# Reshaping a nanobody against a TfoX N-terminal domain-containing protein

The starting design was a nanobody that rested its three CDR loops and a little of its framework against the strands and loops of its target, a TfoX N-terminal domain-containing protein from Eubacteriales.

Target: MNRDKARELLEKELRIRPTVKASAIFTGKHGSMGFHAGRFYAVTVVKRKGEVVLIAPDDGLKCPYSSLDAMLRNWHILLVIFNR

Starting nanobody: QVQLQESGGGLVQAGGSLRLSCTTSGFTFSINYVSWFRQAPGEEREFVGRINVGDGFTRYADSVKGRFTISRDNAKNTFYLQMNSLKTEDTAVYYCAALDSSTLERYWGQGTQVTVSS

In silico complex, binder last:
Amino acid sequence: MNRDKARELLEKELRIRPTVKASAIFTGKHGSMGFHAGRFYAVTVVKRKGEVVLIAPDDGLKCPYSSLDAMLRNWHILLVIFNR
Amino acid sequence: QVQLQESGGGLVQAGGSLRLSCTTSGFTFSINYVSWFRQAPGEEREFVGRINVGDGFTRYADSVKGRFTISRDNAKNTFYLQMNSLKTEDTAVYYCAALDSSTLERYWGQGTQVTVSS
């Protein structure tokens, strides 16, 4: 999905849940924080005081970001999971 | 339905080796990862390593890199964790898990105990 739609969906869910599950492709600098450019990751996005943390539990990796917009510069979101 | 079952755990002396098996059934085309995790008493479950089901690409936690290897059998029903140069800090219950990339659901085995004595 495009970046503006991804931001909208993630912000909406993070206002009502502490974490959001998503699938994404890493589009940042290859090797940064252990992530490979162009590869798929199952991720959990966590919003906290003034930061966003992306966790890839099946890779043992995490990366903090200063904002959701900063995260989205490095990640192409494929799917956001909505729990009801 | 997706099912996983670990086997091969036991007691082993430090410096020794052990191979765990993860027998699987009911995998769909959207199962993307098989991962190994471990949990020691009083600790959170910790990532050990994973294998991409499609292309065999592997990734390991730094604590086991160079000592542990994940592989898959030719029949594609069993995944292995080969553990070499075992240390007492490797003592844990080891779990295998499968990720469905279409739902982001994770399916777990029951776990197998590995105890490394010095």

All structures and binding outcomes here came from computation, not measurement. Residues were numbered sequentially along each chain, without an antibody scheme.

The target offered an acidic loop, Asp58 and Asp59, which the binder met with Tyr33, Phe47, Arg50, Arg59 and Arg106. From CDR2, Asp55 paired with target Arg39, and Phe57 leaned on that arginine and target His36. CDR1 and CDR3 shared target Phe40, while binder Leu104 lay across the strands.

## Round 1: N32H, S101R and L104A

Together, N32H, S101R and L104A were expected to reduce affinity. Binder Asn32 and Ser101 had touched target Phe40, and Leu104 had covered target Lys21, Ala22, Ser23 and Ile81. The variant had no reliable pose. Alanine may have left that strand surface uncovered, but the replacements could not be judged separately.

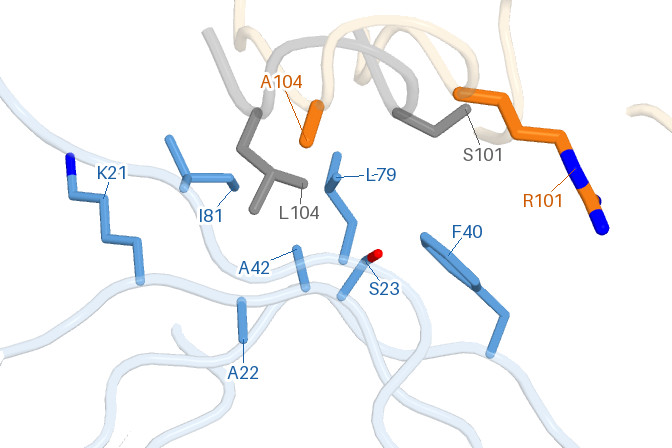
L104A and S101R near target Ala22, Phe40 and Ile81, with old side chains gray, new ones orange and target residues blue. These views use one predicted model apiece and draw its polar contacts as dashes; some don't hold up in repeat predictions, and the text doesn't count them.

## Round 2: Y33N, R59N and R106T

With Y33N, R59N and R106T, predicted affinity decreased. All three original binder residues had met the target's acidic loop, Arg106 through a salt bridge to Asp58. Short neutral side chains probably lacked the reach and charge for this, although the new arrangement was uncertain.

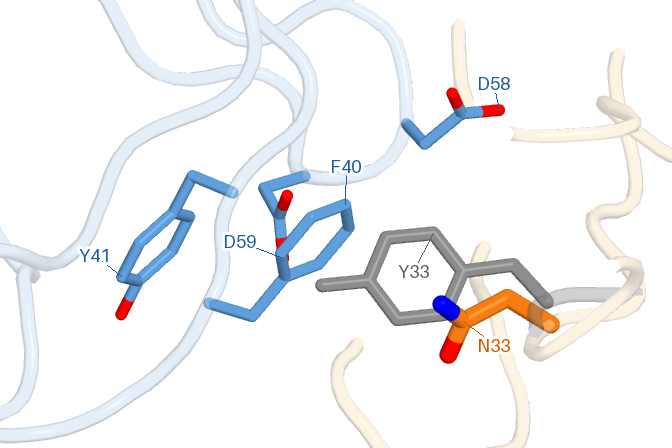
Y33N overlaid on the earlier pose, near target Phe40 and Asp58.

## Round 3: N32F and D55G

Pairing N32F with D55G made the modelled interaction weaker, so the starting nanobody remained the working design. Phenylalanine added bulk beside target Phe40, and glycine removed the carboxylate that had paired with target Arg39. Either could have been responsible, and no dependable pose emerged.

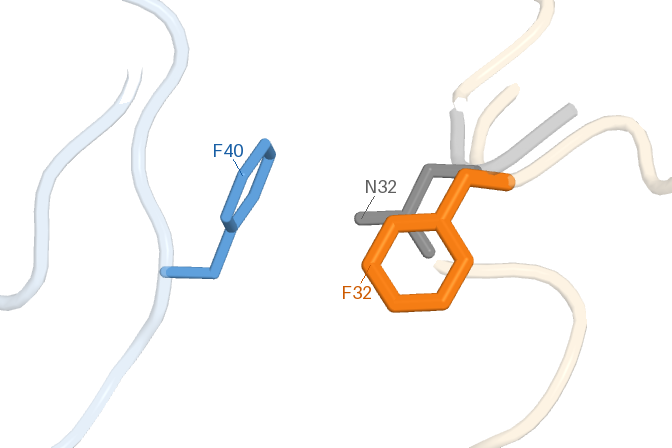
N32F overlaid on the earlier pose, beside target Phe40.

## Round 4: N32H and F57Q

Pairing N32H with F57Q made the modelled interaction stronger, and both entered the working design. In CDR1, His32 rested on target Phe40 as asparagine had. In CDR2, Gln57 gave up phenylalanine's contacts with target His36 and Arg39. Binder Tyr33 also left target Phe40, binder Arg50 stopped packing against target Asp59, and binder Asp55 lost its salt bridge. These losses did not explain the improvement.

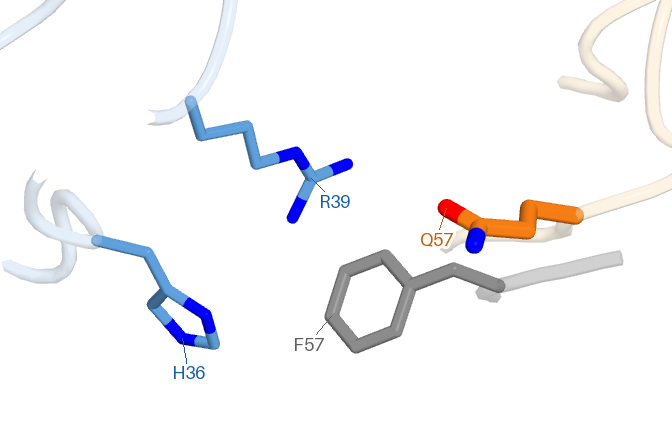
F57Q beside target His36 and Arg39.

## Round 5: H32F and S35Y

Predicted affinity decreased sharply with H32F and S35Y. In CDR1, His32 had touched target Phe40, and Ser35 had hydrogen-bonded to target Asp58. The variant could not be placed reliably. A tyrosine in a serine's space may have crowded the acidic loop, though the other replacement could have contributed.

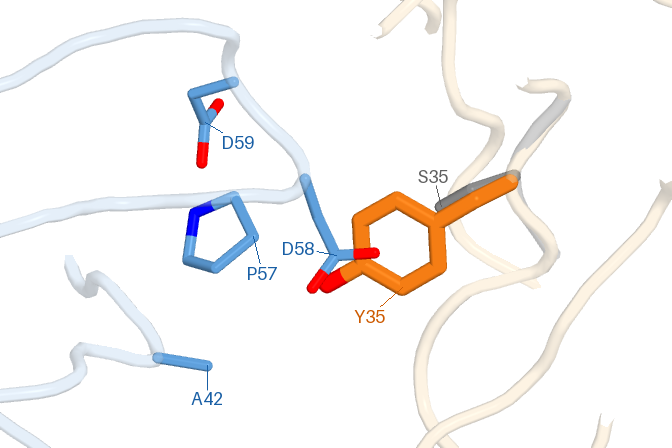
S35Y overlaid on the earlier pose, near target Pro57, Asp58 and Asp59.

## Round 6: Y33F and S35A

Y33F and S35A were expected to reduce affinity greatly. Each removed a hydroxyl from a CDR1 residue touching target Asp58, and serine's hydrogen bond to that aspartate was at stake. No trustworthy pose remained, but the result suggested that this carboxylate needed polar partners when the binder covered it.

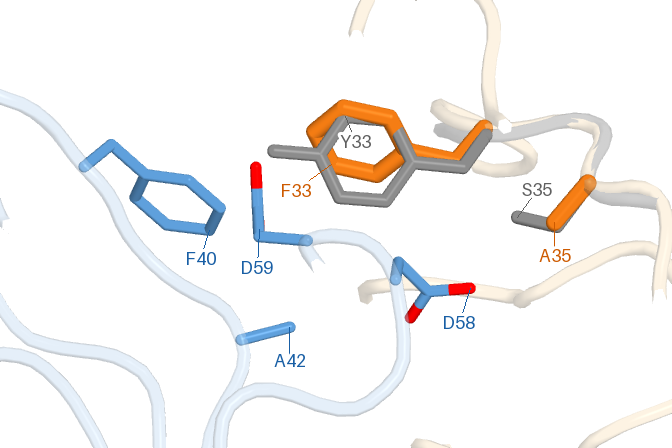
Y33F and S35A overlaid on the earlier pose, near target Phe40 and Asp58.

## Round 7: V34T

The single replacement V34T left the modelled interaction much weaker. Binder Val34 had made no consistent target contact, and the variant's position was unresolved, so contacts offered no explanation. Perhaps a polar threonine disturbed the internal packing that supported CDR1.

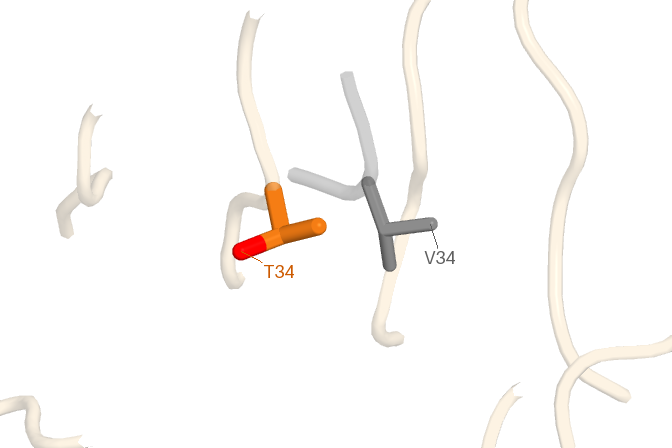
V34T, with no target residue close enough to be drawn.

## Round 8: R50H

R50H brought a large decrease in predicted affinity. Although close to the positive target Arg39, binder Arg50 had formed a salt bridge with target Asp59 and a hydrogen bond to the backbone of target Asp58. Histidine, shorter and mostly neutral, probably could not do both jobs, and no convincing complex emerged.

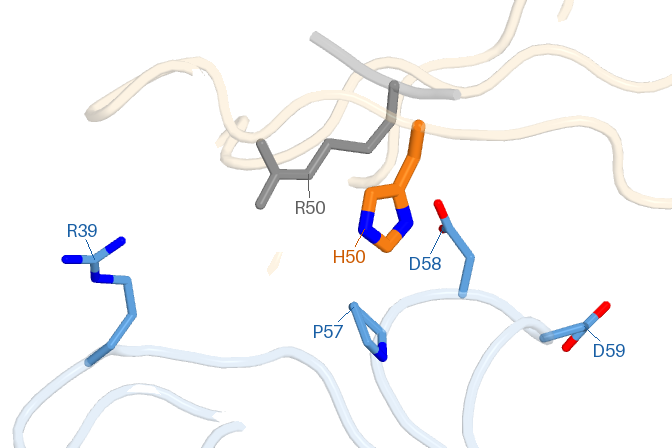
R50H near target Arg39, Asp58 and Asp59.

## Round 9: R106N

With R106N, the modelled interaction became far weaker. This CDR3 arginine had formed a salt bridge with target Asp58, which neutral asparagine could not reproduce. The new pose was uncertain, but the isolated replacement suggested that the acidic loop needed a positive partner from CDR3 too.

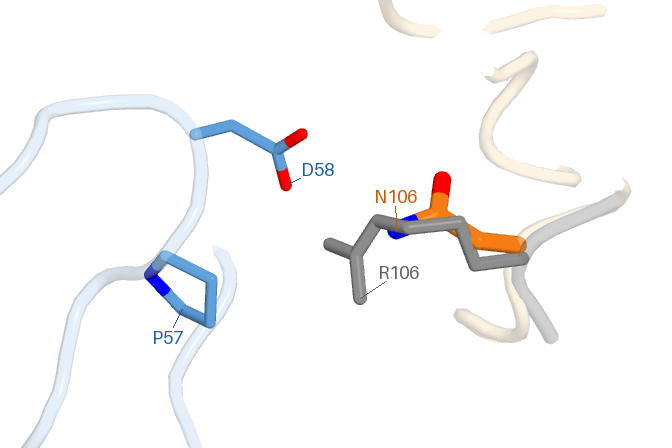
R106N overlaid on the earlier pose, beside target Pro57 and Asp58.

## Round 10: L104A

On its own, L104A was expected to reduce affinity substantially. Binder Leu104 had lain against target Lys21, Ala22, Ser23 and Ile81, with a backbone hydrogen bond to the lysine. Alanine could in principle have kept that bond, yet the variant found no settled position, which pointed to the importance of leucine's hydrophobic bulk.

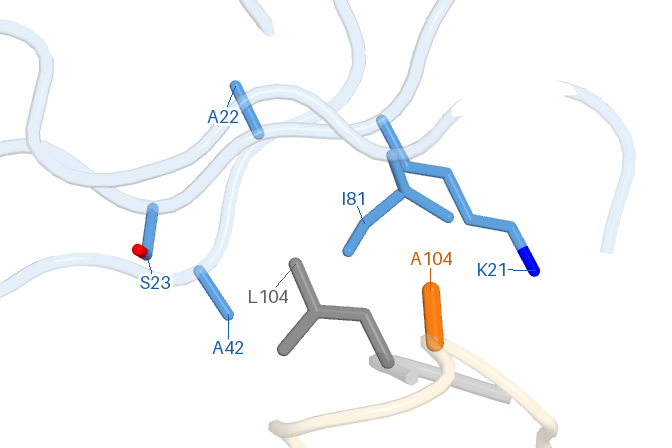
L104A overlaid on the earlier pose, near target Lys21, Ala22, Ser23 and Ile81.

## Round 11: L99H and E105M

After L99H and E105M, predicted affinity decreased steeply. In CDR3, Leu99 had grazed target Ala42 and Asp58, while Glu105 had paired with target Lys21. Adding a polar ring at the first position or removing the charge at the second could each have hurt, and there was no reliable structure to consult.

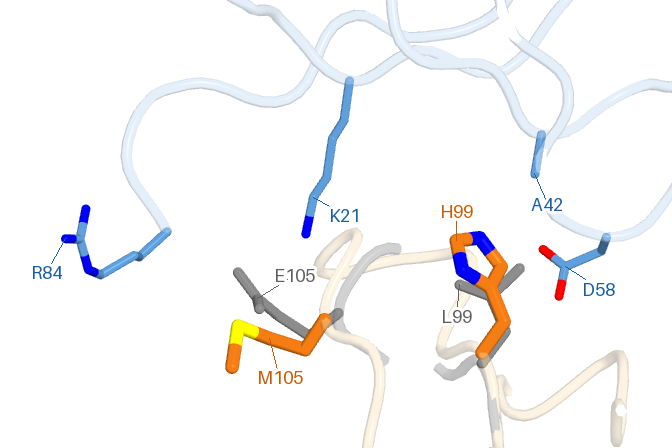
L99H and E105M overlaid on the earlier pose, near target Lys21, Ala42 and Asp58.

## Round 12: R59H

The modelled interaction got much weaker with R59H. Binder Arg59 had held target Asp59 through a salt bridge and a hydrogen bond to its backbone, despite the nearby positive charge of target Arg39. Histidine presumably gave up that hold without enough in return, though its own contacts were unresolved.

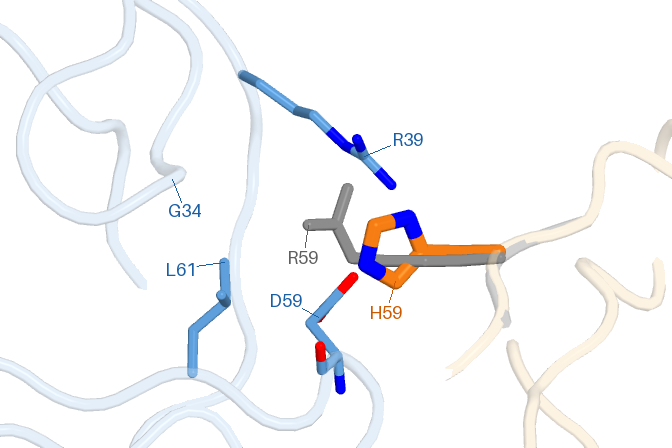
R59H overlaid on the earlier pose, near target Arg39 and Asp59.

## Round 13: E105D

E105D was expected to enhance affinity and joined the working design. Binder Glu105 had formed a salt bridge with target Lys21, whereas Asp105 paired with both Lys21 and Arg84 of the target. Shortening the side chain by one methylene apparently placed the same charge better between them.

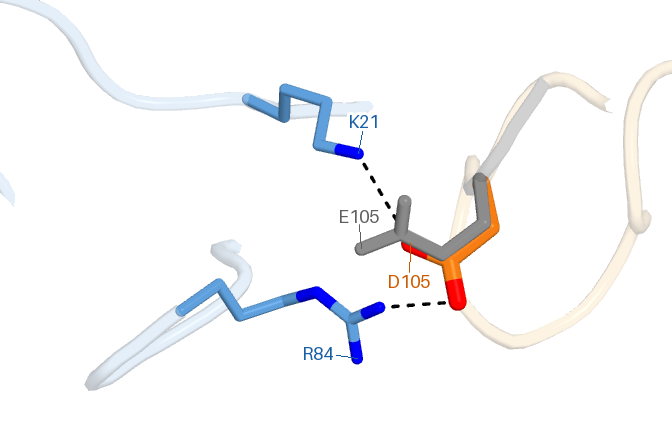
E105D beside target Lys21 and Arg84.

## Round 14: R59N and L104I

Combining R59N and L104I decreased predicted affinity greatly. Asparagine removed the charge facing target Asp59, and isoleucine moved a branch closer to the backbone where leucine had fitted the target's strands. With two replacements and no dependable pose, isoleucine's own effect stayed unknown.

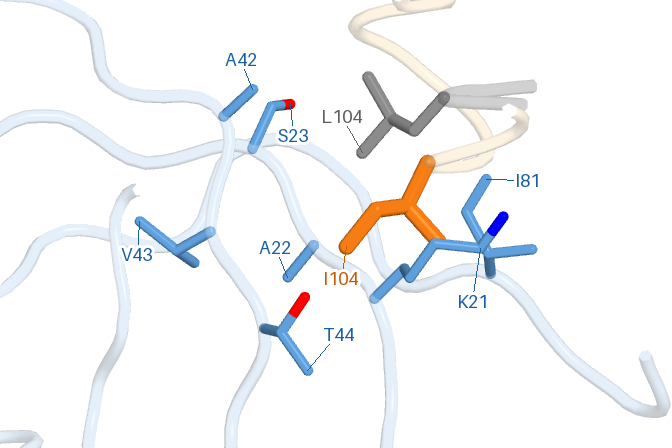
L104I overlaid on the earlier pose, near target Ala22, Ser23 and Ile81.

## Round 15: N52E, Q57Y and S101G

Predicted affinity increased with N52E, Q57Y and S101G, and all three were carried forward. None of the outgoing residues had touched the target consistently. Now binder Glu52 formed a salt bridge with target Arg39, and binder Tyr57 lay against that arginine and target His36, hydrogen-bonding to the histidine. In CDR3, Gly101 just brushed target Leu79.

Elsewhere, binder Tyr33 regained target Phe40 and hydrogen-bonded to target Asp58, which framework Phe37 now touched as well. Binder Ser35 and Arg50 lost their hydrogen bonds to that aspartate. An acid and an aromatic ring plausibly suited the target's arginine, but no single replacement could take the credit.

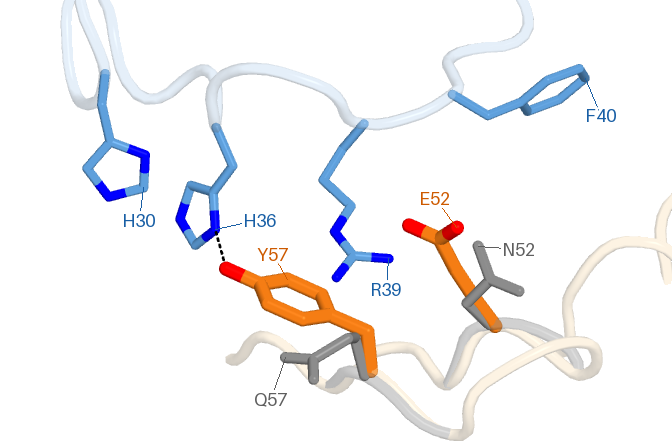
Q57Y and N52E near target His36 and Arg39, with the old binder overlaid on the new pose.

## Round 16: S35N and L99H

S35N and L99H made the modelled interaction far weaker. Binder Ser35 had only skimmed target Asp58, but Leu99 had by now settled against target Phe40 and Ala42. The variant could not be positioned with confidence. Histidine may have suited that nonpolar patch poorly, as round 11 also suggested, although it was never tried alone.

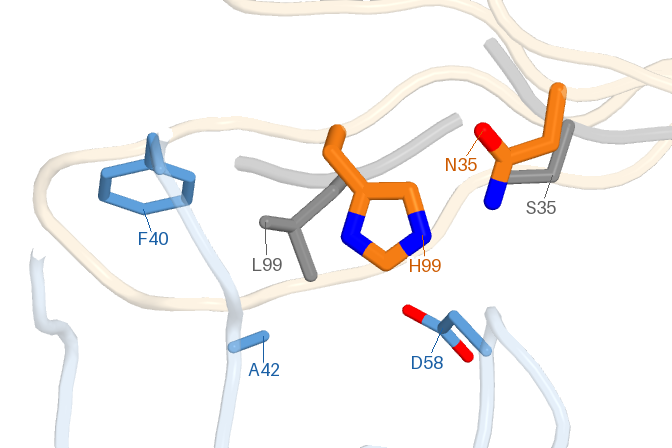
L99H and S35N near target Phe40, Ala42 and Asp58.

## Round 17: R59W

With R59W, the modelled interaction got stronger, and the working design took on the replacement. Binder Arg59 had touched target His36 and formed a salt bridge with target Asp59. Tryptophan hydrogen-bonded to that aspartate and spread across target His36, Arg39 and Tyr41. Meanwhile, binder Asp105 regained a salt bridge to target Arg84 that had lapsed, and binder Leu104 lost its packing against target Lys21.

The broad indole probably repaid the lost charge with packing that a smaller side chain could not supply. Histidine and asparagine, however, had been tried in earlier designs with different neighbours.

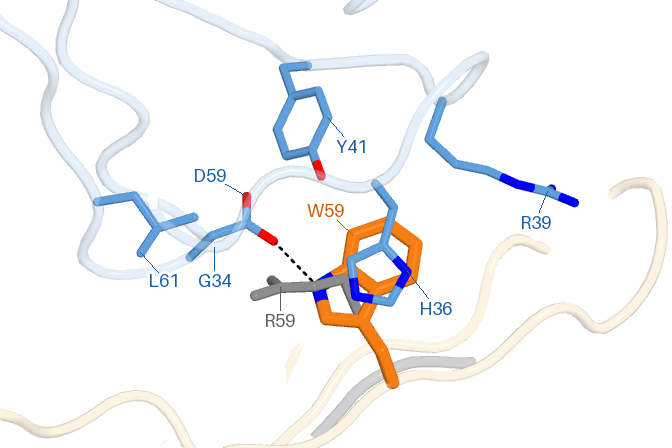
R59W near target His36, Arg39, Tyr41 and Asp59.

## Round 18: Y33L, E52N and L104A

Y33L, E52N and L104A were expected to reduce affinity sharply and were not kept. They removed the tyrosine spanning target Phe40 and Asp58, the charge facing target Arg39, and the leucine covering the strands. No reliable pose remained. L104A had already been costly alone, so the share of the other two was unclear.

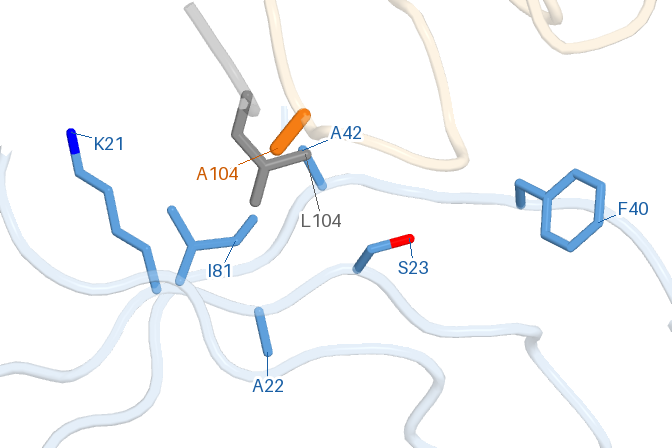
L104A near target Ala22, Ser23, Ala42 and Ile81.

## The resulting design

The best design overall came from round 17. It differed from the start by N32H, N52E, F57Y, R59W, S101G and E105D, with a confidently modelled interface and much higher predicted affinity.

Final nanobody: QVQLQESGGGLVQAGGSLRLSCTTSGFTFSIHYVSWFRQAPGEEREFVGRIEVGDGYTWYADSVKGRFTISRDNAKNTFYLQMNSLKTEDTAVYYCAALDGSTLDRYWGQGTQVTVSS

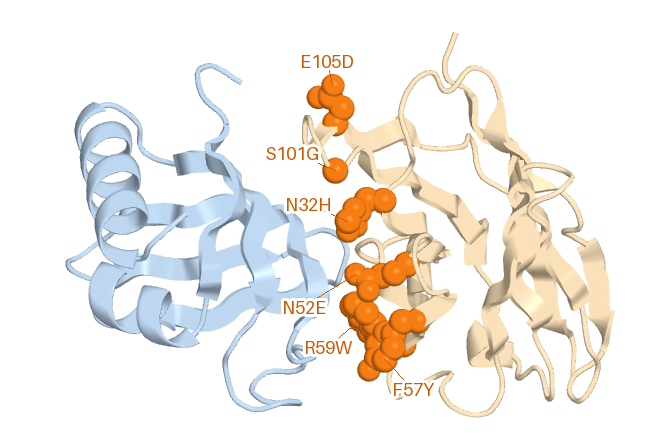
The whole final complex, with the target pale blue, the binder pale orange and side chains that differ from the start as orange spheres.

## What the predictions favored

At the target's Asp58 and Asp59, the predictions favored long positive side chains and hydrogen-bond donors: binder Arg50, Arg106 and Tyr33, backed by framework Phe37 and Phe47. Around target His36, Arg39 and Tyr41, they favored aromatic rings able to hydrogen-bond, binder Tyr57 and Trp59, alongside the acids Glu52 and Asp55. On the strands, they favored leucines at binder positions 99 and 104, with His32 against target Phe40. A short acid at binder position 105 suited the nearby basic residues.

They disfavored shrinking binder Leu104, making Val34 polar, or exchanging the interface arginines for shorter, largely neutral residues. Combined replacements also warned, less directly, against phenylalanine at binder position 32, histidine at 99, and changes to Tyr33 or Ser35. The only favored exchange of an arginine kept a hydrogen bond to the acidic loop and added broad packing beside it.